# Fitting a nanobody to a SnoaL-like protein

The target, a SnoaL-like domain-containing protein from Pseudomonadota, posed a mixed chemical problem. Its helices offered nonpolar side chains, while a neighboring strand presented backbone groups and both positive and negative charges. A binder had to cover the oily surface while giving the polar groups partners or access to water.

Target sequence: MTPQEMIQFVDDLYTATGAGDWDKAASMLTDDFAVHEADSLPMAGTYRGKNALQELFVKVMGMCDVASLDRIETTAGKDHAVTLLSFRFADPDLAPAELCEVFKFRDGKCCEIKPYYFDPSVFHAATRAKAAASAA

Starting nanobody: QGQLVESGGGLVQPGGSLRLSCADAGSGFGYAMMAWYRQAPGKERELVARIYGGGLIDYADFVKGRFTISRDNAKSTLYLQMNSLKPEDTAMYYCARFGADGNRQGFYWGQGTRVTVSA

Here is the predicted structure of the unmutated complex.
Amino acid sequence: MTPQEMIQFVDDLYTATGAGDWDKAASMLTDDFAVHEADSLPMAGTYRGKNALQELFVKVMGMCDVASLDRIETTAGKDHAVTLLSFRFADPDLAPAELCEVFKFRDGKCCEIKPYYFDPSVFHAATRAKAAASAA
Amino acid sequence: QGQLVESGGGLVQPGGSLRLSCADAGSGFGYAMMAWYRQAPGKERELVARIYGGGLIDYADFVKGRFTISRDNAKSTLYLQMNSLKPEDTAMYYCARFGADGNRQGFYWGQGTRVTVSA
Repeated sequence: MTPQEMIQFVDDLYTATGAGDWDKAASMLTDDFAVHEADSLPMAGTYRGKNALQELFVKVMGMCDVASLDRIETTAGKDHAVTLLSFRFADPDLAPAELCEVFKFRDGKCCEIKPYYFDPSVFHAATRAKAAASAA
Repeated sequence: QGQLVESGGGLVQPGGSLRLSCADAGSGFGYAMMAWYRQAPGKERELVARIYGGGLIDYADFVKGRFTISRDNAKSTLYLQMNSLKPEDTAMYYCARFGADGNRQGFYWGQGTRVTVSA
């Protein structure tokens, strides 16, 4: 894939997942696809297979109150693309979680996503805020 | 993004029932994550129920089996069946859809429908 094809692919994948079109998203992933969330995060772990992105989406929506995910820019090189993102929470007192996601490609599909958070503690603060709000 | 239009709110006695509806003119209704939220005066907006594109459903703990979220893809309509209503359920009820708009993914909201539960 050319860098421009990778950028378009990444835009299409975010559009599918953002709309909840999980069948489209799954068709863009390899059978052995994995997304790796760092051990420093509340959703730490490896999510595997064509349903991995849906599983992760459900987990994240359950553990914190998301307001938005804003894409800032995607860049691409030989076999990887990187998207800069801002993850905002419903509580206005919480700082945004700044991150980038690194996409690896194989055979015209995405085979790996690895998110890198600048400050994982912001995501932990968001999970605590939701837990406190839900306590009766 | 389509427009979300809620209906079905009103005044009801404790123990009564209401069915809220949310019509969505947007495309991709059947696979979008949609939700009902509520906001009582002076309180923060809180989740009531959420339905995912794959059919998974989450309910807030306070629902305790009293409310049922569902959707009719042929009519592009989300429902909330509310039974055994309590005065604590008095709030403005909002339909929400999680969607993509350019580079932003987030919730967009209807105008709300008011539910009042009083003797």

All structures and binding outcomes here came from computation, not measurement. Residues are numbered sequentially along each chain, without an antibody numbering scheme.

In the starting model, binder residues M33, Y52, L56 and F98 covered a helical patch formed by target F57, V58 and M61. Binder Y31 lay against target A19, G20 and D21. In the third binding loop, CDR3, N103 and Q105 made backbone hydrogen bonds with target strand residues R71 and L69. Each step modified the incumbent, the best design so far, and was judged against it.

## Step 1: Y52R

Binding-wise, the Y52R variant was predicted to be severely impaired. In CDR2, Y52 had rested on target F57 and V58, and the arginine variant could not be placed reliably. A charged group was probably a poor replacement for a ring beside these nonpolar residues. The starting design remained the incumbent.

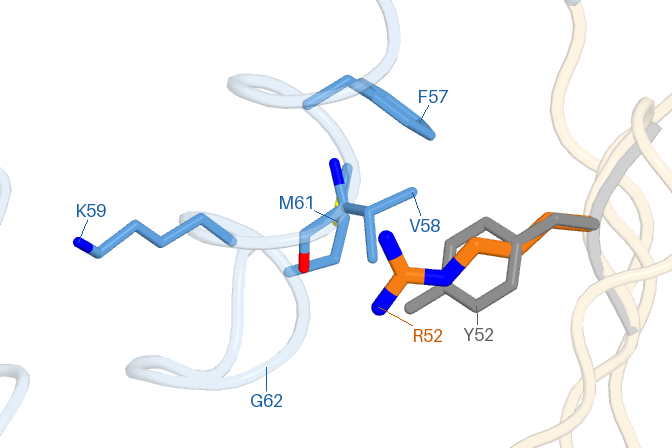
Y52R overlaid on the earlier pose near target F57, V58 and M61, with the old side chain gray, the new one orange and target residues blue. In every panel, a dashed line is a polar contact in that particular model; the text follows the consensus of the predictions, so the two can differ.

## Step 2: G102A and G106F

Against the incumbent, G102A with G106F was predicted to leave the nanobody a far poorer binder. The backbone of binder G102 had hydrogen-bonded to target R71, while G106 had grazed target A67 and S68. No dependable complex emerged, so the contacts could not explain the loss or assign it to either substitution. Both were dropped.

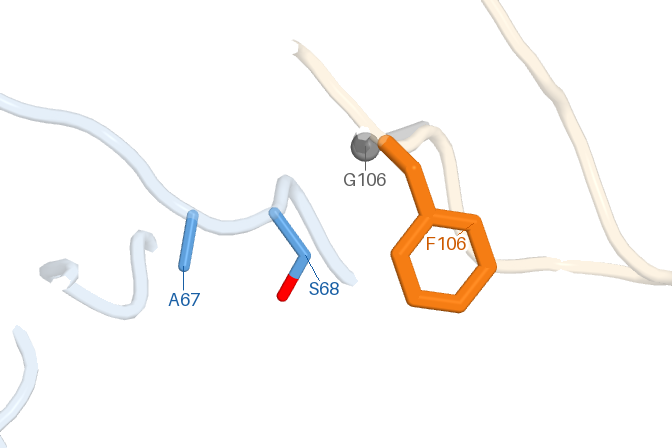
G106F beside target A67 and S68.

## Step 3: M33Y, Y52R and L56S

Introducing M33Y, Y52R and L56S sharply lowered predicted affinity. The original side chains had together covered target F57, V58 and M61, and the variant had no trustworthy binding geometry. Y52R had already been damaging alone and may have sufficed here, leaving the other substitutions' effects unknown. None was kept.

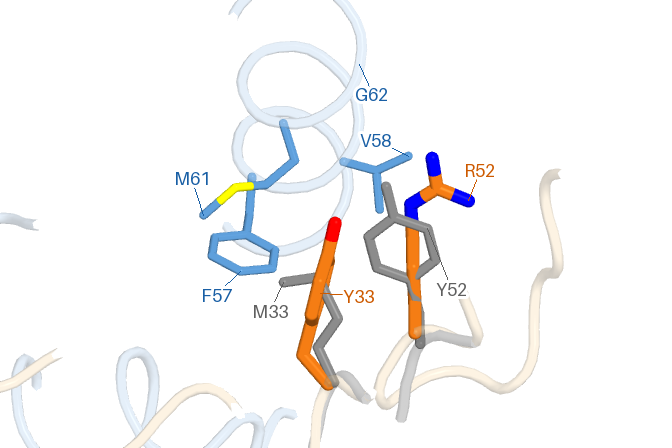
Y52R and M33Y overlaid on the earlier pose near target F57, V58 and M61.

## Step 4: F98W

The F98W variant's computed affinity increased greatly. Binder F98 had touched target F57 and M61. Tryptophan kept those contacts and also reached target V66, A67 and S68, although binder A100 eased away from target G18. The larger indole ring plausibly helped by spanning helix and strand, at least in this sequence context. This variant became the incumbent.

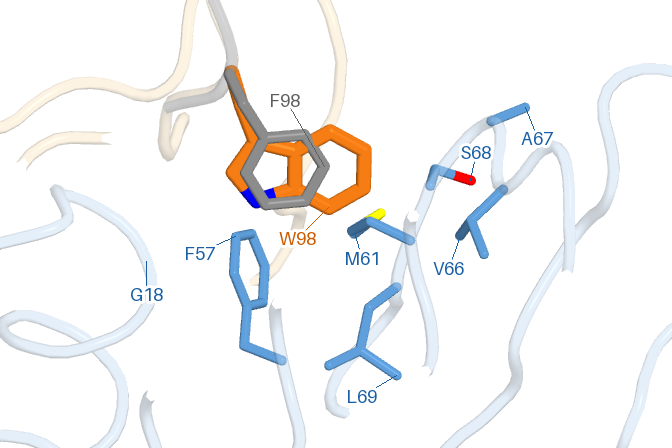
F98W among target F57, M61, V66, A67 and S68.

## Step 5: Y52F and G55D

With Y52F and G55D, modelled binding was essentially unchanged. Like the tyrosine, F52 lay against target F57, V58 and M61, suggesting that the hydroxyl was dispensable. Binder position 55 made no lasting contact as either glycine or aspartate. The incumbent stayed.

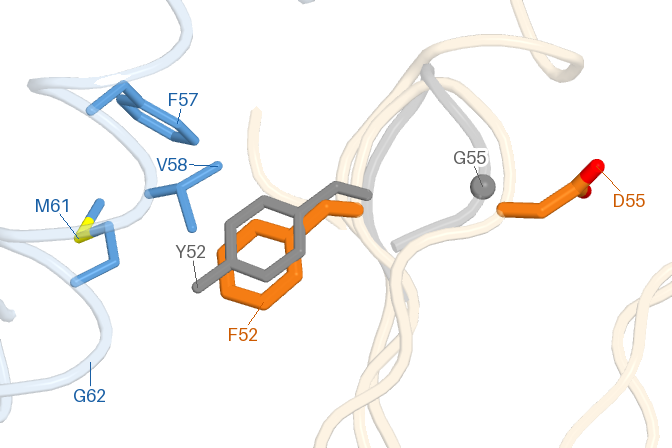
Y52F and G55D, shown with target F57, V58 and M61.

## Step 6: Y52W, G102S and R104Y

Together, Y52W, G102S and R104Y were predicted to make a poorer binder than the incumbent. W52 retained the tyrosine's partners, and S102 made a backbone hydrogen bond to target R71. Y104 still touched target S68 but lacked arginine's salt bridge to target D70. Binder M33 and R50 also lost their packing against target M61, though new contacts formed elsewhere. The missing charge pair or the bulkier ring at position 52 could have been responsible. All were discarded.

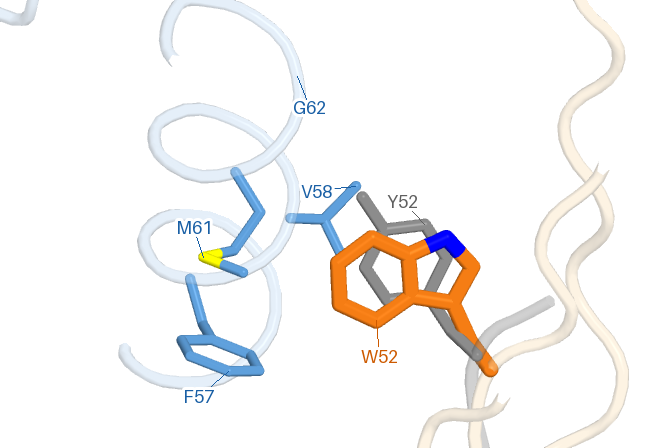
Y52W beside target F57, V58 and M61.

## Step 7: L56Y and Q105L

Introducing L56Y and Q105L kept predicted affinity about level. Y56 took over leucine's contact with target V58. L105, like glutamine, sat against target G18 and L69 and hydrogen-bonded to the latter. That bond joined backbone to backbone, which probably explains why it survived the change of side chain. Neither substitution was adopted.

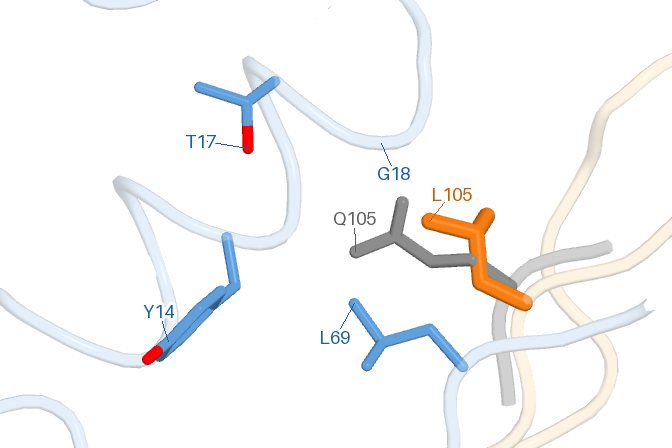
Q105L near target Y14, G18 and L69.

## Step 8: W98F and G106R

The expected affinity of the variant carrying W98F and G106R was roughly maintained. Of tryptophan's partners, F98 kept only target F57, while R106 skimmed target A67 and S68 as glycine had. New hydrogen bonds, from binder A32 to target A19 and binder Q105 to target G18, may have offset the lost packing. The incumbent, with W98, was retained.

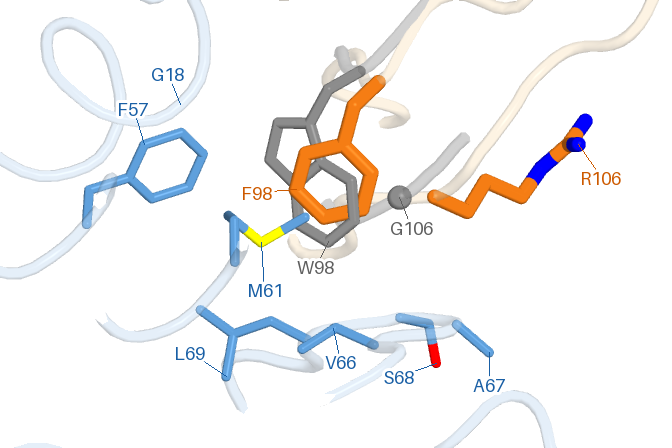
W98F and G106R with target F57, M61, A67 and S68.

## Step 9: G102D and G106W

In predicted binding, the variant with G102D and G106W was about unchanged. D102, like the incumbent's glycine, only brushed target R71, so the opposite charges yielded no salt bridge. W106 settled more fully against target S68. These positions could evidently accept larger side chains, but neither substitution was carried forward.

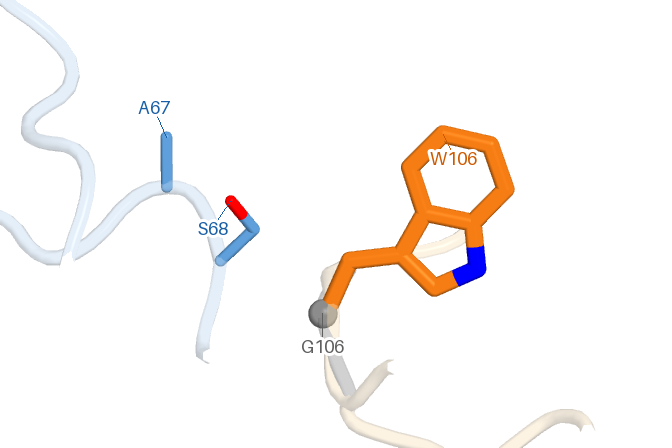
G106W beside target A67 and S68.

## Step 10: Y52F and W98F

Y52F with W98F was predicted to leave the nanobody about as good a binder as the incumbent. F52 preserved the helical contacts, whereas F98 held target F57 and M61 but gave up V66, A67 and S68. Binder A100 returned to target G18. The contacts did not explain why reversing step 4 cost so little, a warning against treating tryptophan as essential. The incumbent stood.

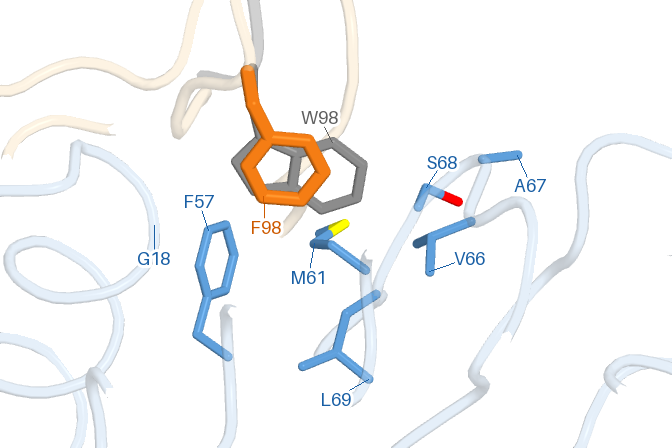
W98F among target F57, M61, V66, A67 and S68.

## Step 11: W98E and R104Y

Introducing W98E and R104Y drastically lowered computed affinity. W98 had covered nonpolar target residues including F57, M61 and V66, and R104 had paired with target D70. The variant found no convincing placement. Burying a carboxylate and removing a salt bridge were both plausible penalties, but their shares could not be separated. Both substitutions were rejected.

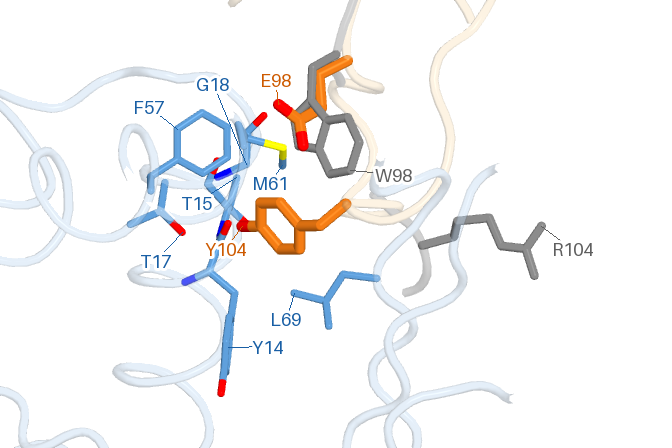
W98E and R104Y overlaid on the earlier pose, with target G18, F57, M61 and L69.

## Step 12: F29L and A100Q

With F29L and A100Q, predicted affinity increased. Binder A100 had scarcely reached target G18, whereas Q100 hydrogen-bonded to target T15. Binder A32 and Q105 gained hydrogen bonds to the backbones of target A19 and Y14, while W98 lost target F57 and Q105 lost target G18. Binder position 29 had no stable contact before or after, but might have influenced the shape of CDR1, so the gain belonged to the pair. Both entered the incumbent.

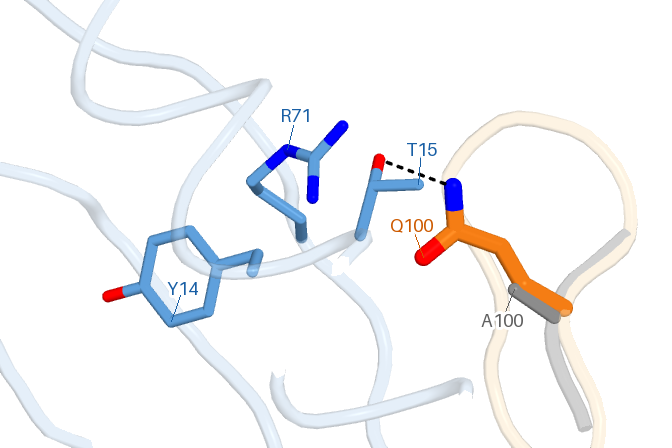
A100Q near target Y14, T15 and R71.

## Step 13: G106Q

Binding-wise, the G106Q variant was modelled as effectively unchanged. Glutamine turned glycine's glancing approach into packing against target S68, and binder Q105 regained target G18. Extra contact here apparently counted for little by itself, and the incumbent kept G106.

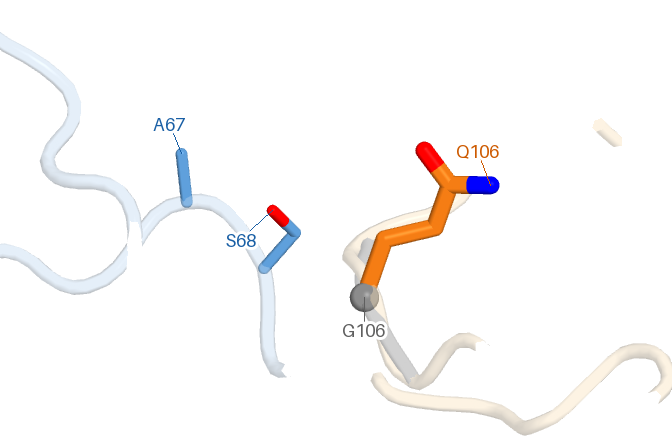
G106Q beside target A67 and S68.

## Step 14: Y52D

Against the incumbent, Y52D was predicted to give a much poorer binder. Aspartate exchanged tyrosine's packing against target F57, V58 and M61 for a hydrogen bond to target Q54, while binder G53 lost its own bond to that residue. New contacts by binder W98 and F107 did not compensate. As in step 1, the likely cause was trading an aromatic ring for a charge on an oily surface. Y52 stayed.

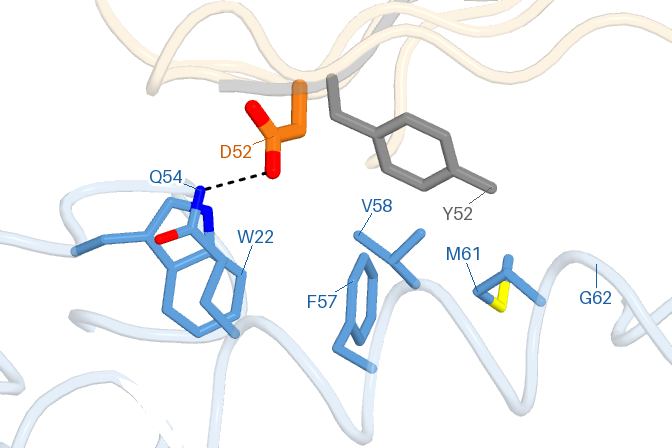
Y52D near target Q54, F57, V58 and M61.

## Step 15: D58Y, Q100V and G106K

Introducing D58Y, Q100V and G106K raised predicted affinity. V100 replaced the hydrogen bond to target T15 with packing against target G18, and K106 lay closer against target S68 than glycine had. Binder position 58 made no persistent contact in either form, and binder R50 and Y52 lost packing against target M61. Valine may have suited the exposed surface of a helical glycine, but no substitution was isolated. All were kept.

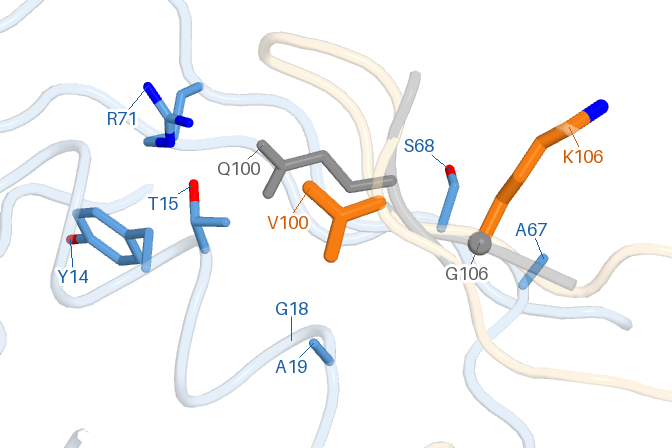
Q100V and G106K with target T15, G18, A67 and S68.

## What the predictions favored

The best design came from step 15. It carried F29L, D58Y, F98W, A100V and G106K relative to the start and was predicted to bind far better, with a confidently modelled interface.

Final sequence: QGQLVESGGGLVQPGGSLRLSCADAGSGLGYAMMAWYRQAPGKERELVARIYGGGLIYYADFVKGRFTISRDNAKSTLYLQMNSLKPEDTAMYYCARWGVDGNRQKFYWGQGTRVTVSA

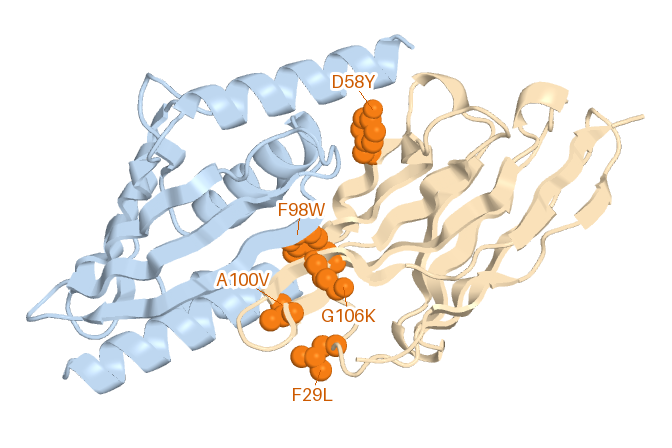
The final complex, with the target pale blue, the binder pale orange and side chains that differ from the start as orange spheres.

The predictions favored nonpolar cover for target F57, V58 and M61, supplied by binder M33, L56 and aromatic rings at 52 and 98. Tyrosine or phenylalanine served at 52. Tryptophan at 98 gave the only gain traceable to a single substitution, although phenylalanine matched it in some combinations.

Along the target strand, the favored designs kept backbone pairing through binder N103 and Q105, with R104 beside target D70. Binder position 100 accepted glutamine reaching target T15 or valine against target G18, and 106 tolerated varied side chains. Above all, the predictions argued against charge at binder position 52 and probably 98, with less certain warnings against R104Y and the pairing of G102A with G106F.